The target was a nucleotidyltransferase domain-containing protein from a Poribacteria bacterium: MDDWKRGQMMKQKKSMPEYLKQRLIDALIGKHLQRVIVFGSYARGDYDQYSDLDIIIVCNTKLPFVERFREFHQLFELLVYTPQEFEGMVERENPFIMQALEYGIDILT

The starting design was an 84-residue minibinder: MTQKELAVEMRKLIKELKESPIDEFPKIIDEAQRLNKVGVRLLYKHDEEGYDEEIEKDIKEFFKVYLEYNEELTDSYQRKKAAQ

The site offered hydrophobic side chains, including the target's F65, V66, F69, L79, P95 and F96, alongside charged ones such as D52, D54, R70, E77, R92 and E93. The binder met it with its second and third helices. All structures and outcomes here were computed rather than measured, with each edit judged from a predicted interface. Every mutant was made from, and compared with, the best design at that point, called the parent sequence.

## Mutant 1: Y66→F

Introducing Y66→F brought no real shift in predicted binding, and the parent sequence stayed. On the binder's third helix, Y66 had rested against the target's F65 and Y81 and hydrogen-bonded to Y81. Phenylalanine kept the packing but lacked the hydroxyl for the bond, which suggests that the bond contributed little.

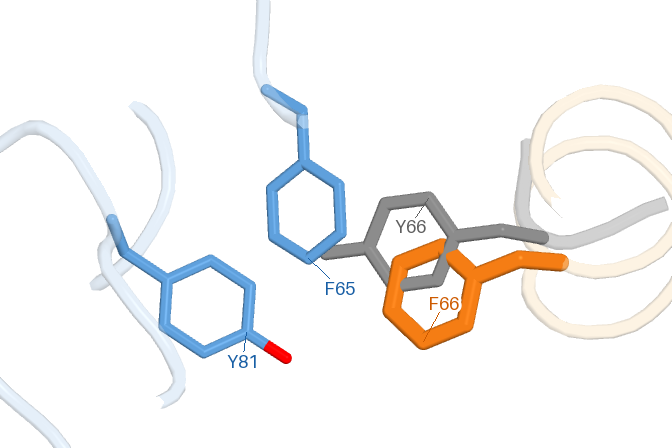
Y66→F beside the target's F65 and Y81, with the old side chain in gray, the new one in orange and target residues in blue. The close-ups each come from a single predicted structure, whose polar contacts are dashed; the text goes by what most predictions agree on, which may be fewer bonds.

## Mutant 2: Y44→H

With Y44→H, the complex was predicted to form about as readily, so tyrosine was retained. This second-helix residue had contacted the target's F69, Q74 and E77, with a hydrogen bond to the backbone of F76. Histidine lay against F69 and F76 without that bond. A smaller aromatic ring apparently sufficed.

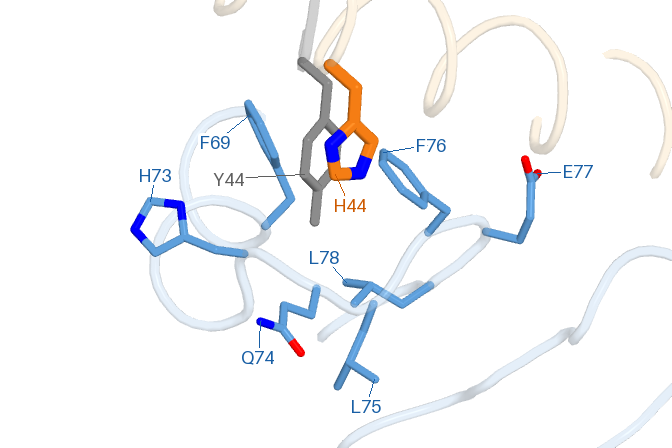
Y44→H with the target's F69 and the stretch from H73 to L78.

## Mutant 3: N36→R

For N36→R, the modelled strength of binding grew greatly, and this mutant became the parent sequence. Both side chains, on the second helix, leaned on the target's L79. Elsewhere, the binder's D30 gained a hydrogen bond to the target's Q99, and its V40 and L43 reached the target's F69 and R70, while some packing on E77 and Q74 disappeared. Arginine may suit the acidic surroundings, but it formed no salt bridge here, and its own contacts did not explain the gain.

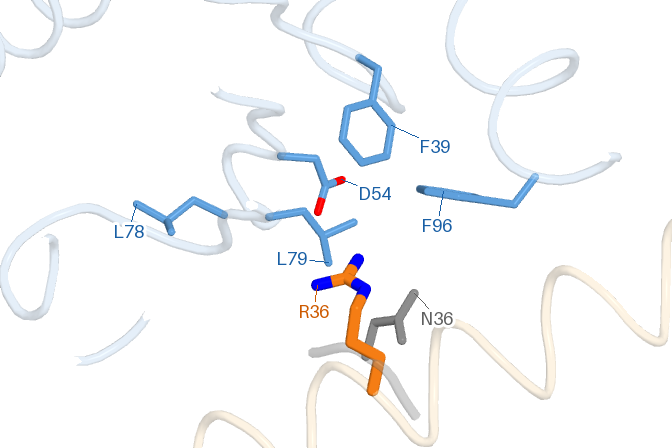
N36→R among the target's F39, D54, L78, L79 and F96.

## Mutant 4: E48→V and T74→D

With E48→V and T74→D together, expected binding was much weaker than the parent sequence's, and both were dropped. The binder's E48, on the second helix, had only grazed the target's H73, and valine found no lasting partner. On the third helix, T74 had touched the target's R92 and hydrogen-bonded to N94. Aspartate traded these for a salt bridge to R92, and the binder's N70 also lost its bond to N94. That trade may have been costly, though neither edit was tested alone.

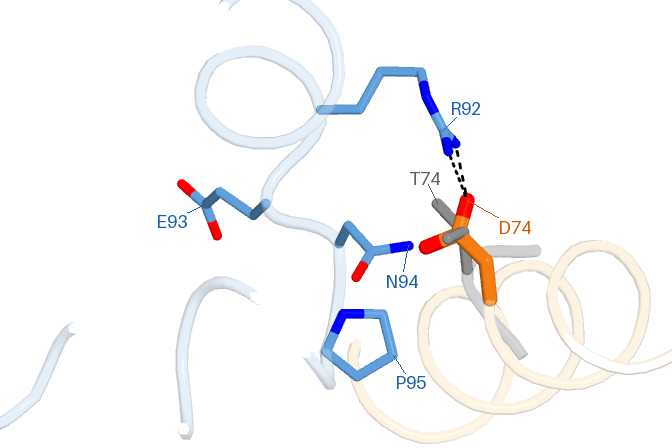
T74→D beside the target's R92, E93, N94 and P95.

## Mutant 5: Y77→L

The computed effect of Y77→L on binding was unfavorable, so the parent sequence stood. Late in the third helix, leucine sat against the target's P95 just as tyrosine had, but the binder's D30 and N70 lost their hydrogen bonds to the target's Q99 and N94. Aromatic rings stack well on proline, and leucine may have been a poorer support for this end of the interface.

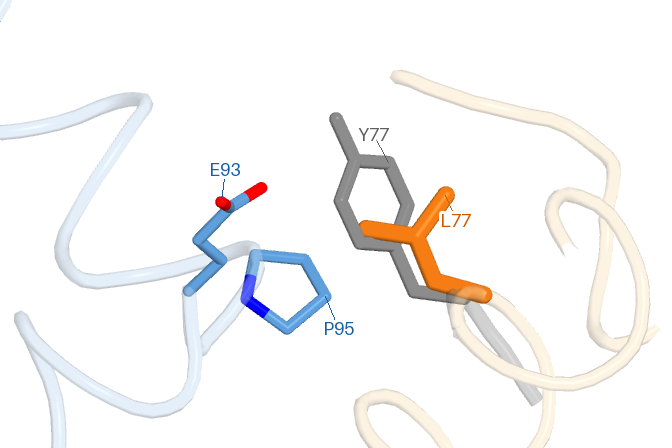
Y77→L next to the target's E93 and P95.

## Mutant 6: L73→F

Introducing L73→F produced a steep decline in predicted binding, and it was discarded. The third-helix leucine had just brushed the target's P95, whereas phenylalanine pressed against it. Although polar contacts appeared elsewhere, the binder's F25, D30 and L43 lost hold of the target's P95, Q99 and V66, respectively. The larger ring probably won its contact by displacing other parts of the binder.

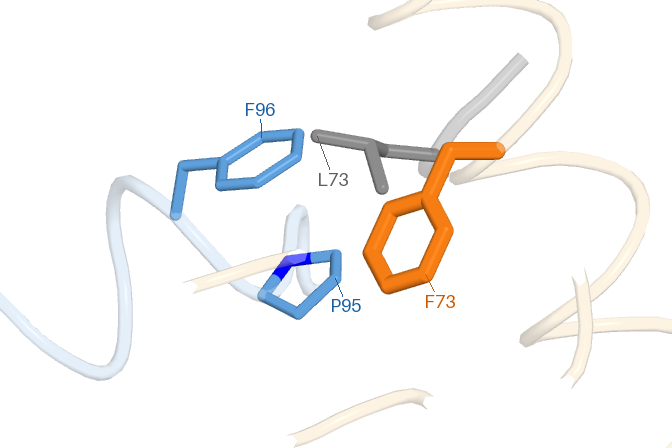
L73→F facing the target's P95 and F96.

## Mutant 7: L67→F

With L67→F, the complex was predicted to form less readily, and the edit was set aside. Either side chain reached from the third helix to the target's F65. Farther away, amid some new contacts, the binder's F25 left the target's P95, and its I29 left F96 and Q99. The extra bulk may have tilted the binder away from that patch.

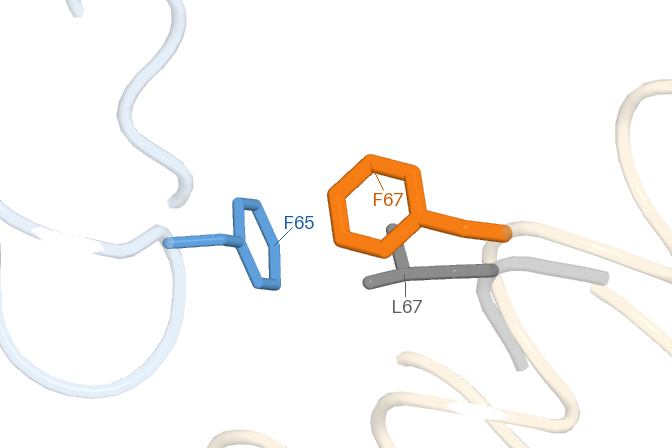
L67→F against the target's F65.

## Mutant 8: I29→L

For I29→L, the modelled strength of binding shrank, so isoleucine stayed. From the second helix, I29 had spanned the target's P95, F96 and Q99. Leucine reached only P95, and the binder's neighboring D30 lost its bond to Q99. Since these side chains are equally large and similarly greasy, the position of the branch probably mattered.

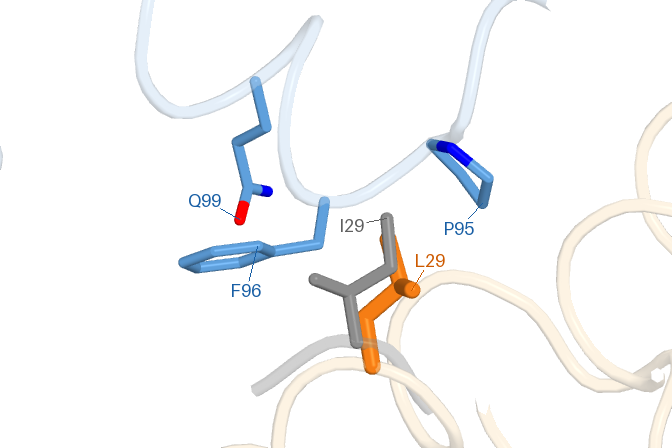
I29→L with the target's P95, F96 and Q99.

## Mutant 9: Q33→N

For Q33→N, expected binding was stronger, and this mutant became the parent sequence. Glutamine had extended from the second helix onto the target's F96, which the shorter asparagine scarcely reached. The binder's L73 now settled on the target's P95 and F96, and its N70 added a backbone hydrogen bond to N94, although the bond from D30 to the target's Q99 went. Shortening this side chain may have let the third helix sit closer.

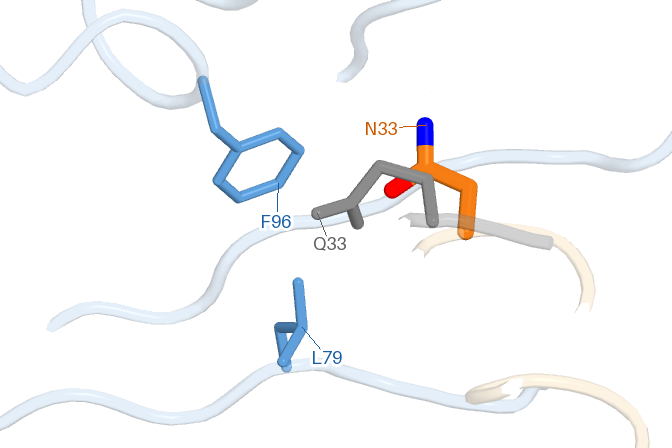
Q33→N near the target's L79 and F96.

## Mutant 10: V40→I

The computed effect of V40→I was strongly unfavorable, and valine remained. In the second helix, V40 had fitted against the target's F69 and E77, while isoleucine kept only F69. The binder's R36 gained a salt bridge to the target's D54, but its L73 came off F96. One added methyl group seems to have been too much for a snug spot.

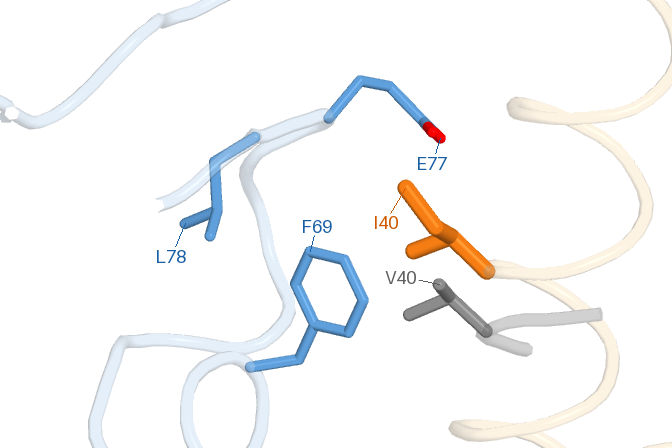
V40→I beside the target's F69, E77 and L78.

## Mutant 11: Y44→A and N70→R

Introducing Y44→A with N70→R caused a large decline in predicted binding, and neither was kept. In the parent sequence, the binder's Y44 lay on the target's F69 and H73 and hydrogen-bonded to the F69 backbone, while its N70 bonded to the target's N94. The mutant could not be placed reliably, so its contacts were unknown. Losing the ring or crowding N94 with arginine could each have contributed.

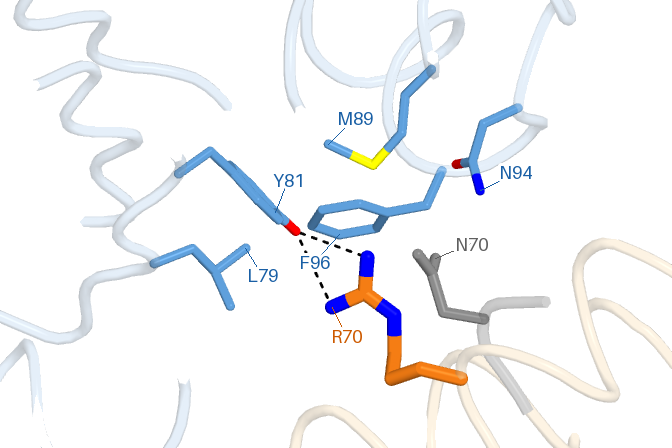
N70→R among the target's L79, Y81, M89, N94 and F96.

## Mutant 12: I29→A and Y44→E

With I29→A and Y44→E, the complex was predicted to form far less readily, leaving the parent sequence in place. Again, no trustworthy binding arrangement emerged. Alanine removed most of the side chain that had covered the target's P95, F96 and Q99, and glutamate replaced the ring beside F69 with a charge. Both could plausibly weaken the second helix's grip, but their effects could not be separated.

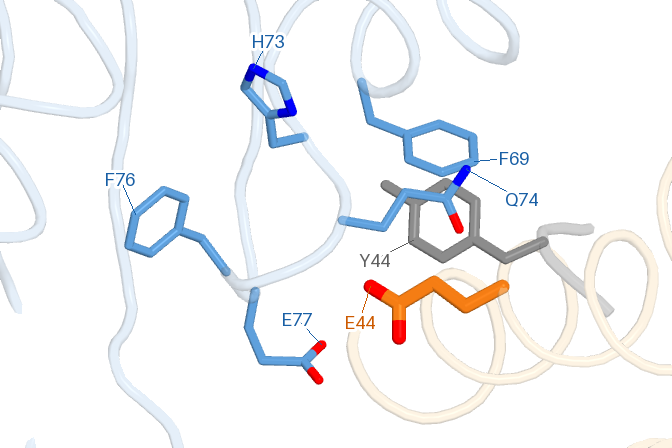
Y44→E with the target's F69, H73, Q74, F76 and E77.

## Mutant 13: Y44→K and D47→Q

For Y44→K with D47→Q, the modelled strength of binding fell sharply, and the pair was rejected. Unlike tyrosine, lysine missed the target's F69, instead touching L75 and forming a salt bridge with E77. A turn along the second helix, glutamine gave up aspartate's salt bridge to the target's R70 and met Q74. The binder's F25 and I29 lost packing too. The binder seemed to have shifted to a poorer fit, through either edit or both.

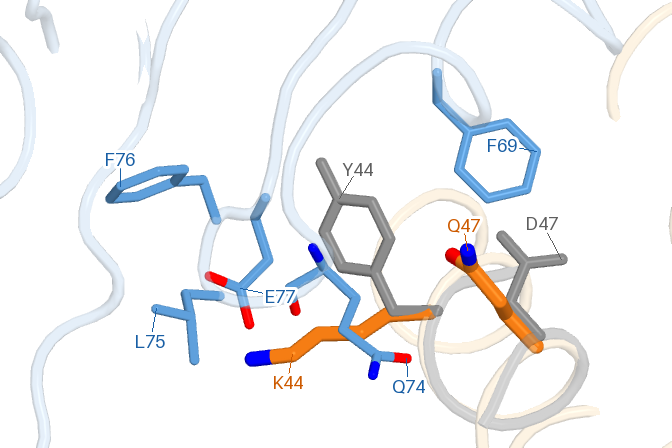
Y44→K and D47→Q near the target's F69 and Q74 to E77, with the old binder laid onto the new pose.

## Mutant 14: Y69→R

For Y69→R, expected binding was much weaker, and the parent sequence was unchanged. The binder's third-helix tyrosine had made only glancing contact with the target's F96, and arginine made no consistent contact. The binder's L73 also slipped off F96. These changes hardly explained so large a drop, though the tyrosine may have braced the binder's own helices.

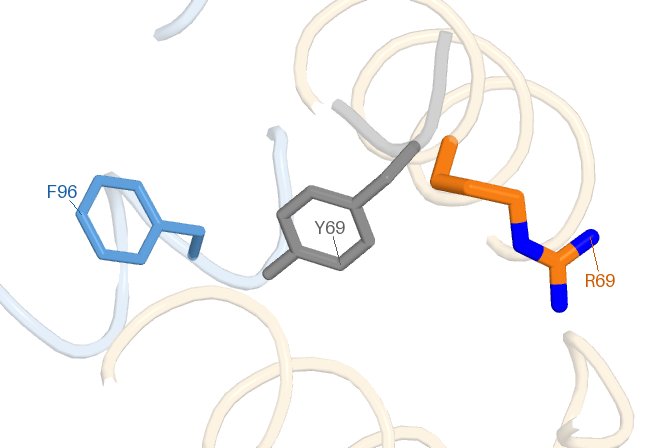
Y69→R near the target's F96.

## Mutant 15: K60→Y and L67→N

The computed effect of K60→Y with L67→N was favorable, and both third-helix edits entered the parent sequence. Lysine had had no stable partner, but tyrosine lay on the target's V66 and hydrogen-bonded to E67. Asparagine kept leucine's contact with the target's F65. The binder's D30, N33 and R36 gained hydrogen bonds to the target's Q99, D54 and E77 backbone, respectively, while some packing was lost elsewhere. Tyrosine's ring and hydroxyl suit such a mixed greasy and polar edge, but the credit belonged to the pair.

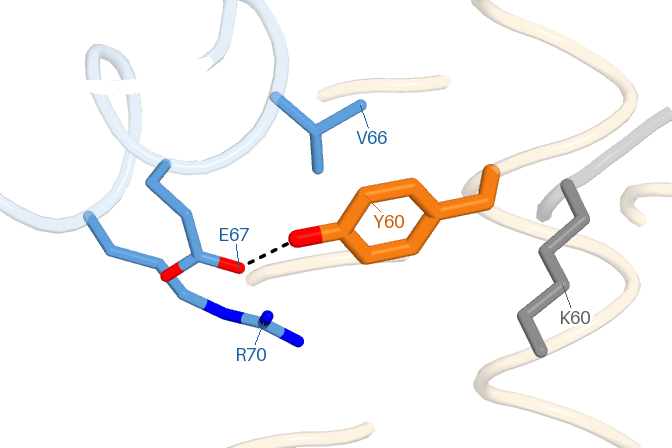
K60→Y beside the target's V66, E67 and R70.

## Mutant 16: D47→P

Introducing D47→P led to a large decline in predicted binding, so aspartate stayed. It had lain against the target's R70 in a salt bridge, whereas proline only skimmed Q74. The binder's N33 and R36 also lost their recently gained hydrogen bonds. Proline removed the complementary charge and, being poorly suited to helices, may also have distorted the second helix.

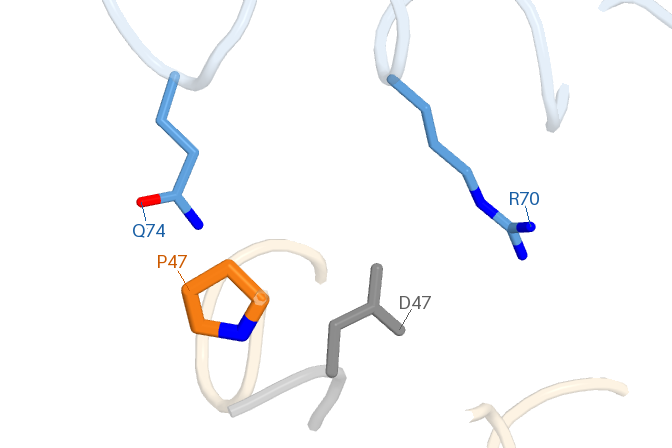
D47→P with the target's R70 and Q74.

## Mutant 17: Y77→D

With Y77→D, the complex was predicted to form much less readily, and the edit was dropped. Tyrosine had covered the target's P95 and hydrogen-bonded to E93, but aspartate held on to neither. The binder's I29 also left P95 and Q99, as its F25 moved onto P95 and F96. Like leucine earlier, aspartate lacked the ring, and its negative charge near the target's E93 may explain the heavier penalty.

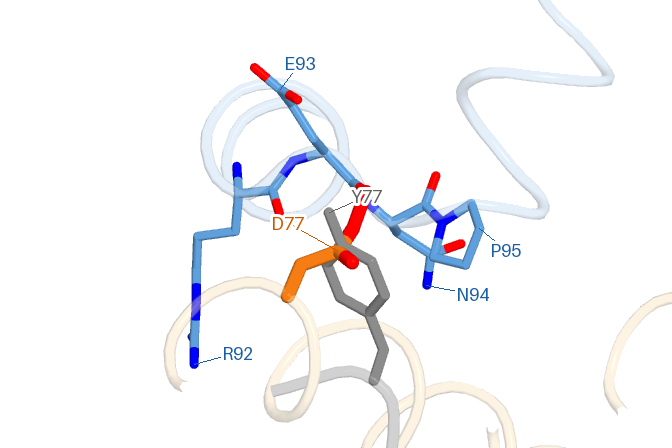
Y77→D near the target's R92 to P95, with the old binder laid onto the new pose.

## What the predictions favor

The best design carried Q33→N, N36→R, K60→Y and L67→N. It was predicted to bind far better than the starting design, with a confidently modelled interface.

Its sequence was: MTQKELAVEMRKLIKELKESPIDEFPKIIDEANRLRKVGVRLLYKHDEEGYDEEIEKDIYEFFKVYNEYNEELTDSYQRKKAAQ

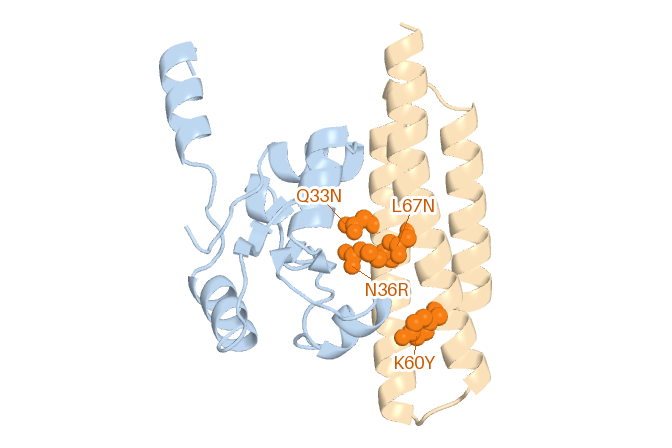
The whole final complex, with the target in pale blue, the binder in pale orange and side chains that differ from the start as orange spheres.

The predictions favor closely fitted hydrophobic side chains. On the binder, that means I29, L73 and Y77 around the target's P95 and F96, and a small V40 against its F69. An aromatic ring, tyrosine or histidine, suits binder position 44, while position 66 accepts tyrosine or phenylalanine against the target's F65. Y69 is worth keeping despite its slight contact.

Among the binder's polar residues, the predictions favor a short N33, a long, positive R36 by the target's L79 and E77, and an acidic D47 opposite R70. Y60 and N67 are supported as a pair. N70 and T74 hydrogen-bond to the target's N94, although they were changed only alongside other edits.

The predictions argue against extra bulk at binder positions 40, 67 and 73, leucine at 29, proline at 47, arginine at 69, and leucine or aspartate at 77. They also argue against trusting a new salt bridge on sight: several mutants gained one, lost packing elsewhere, and were predicted to bind much more weakly.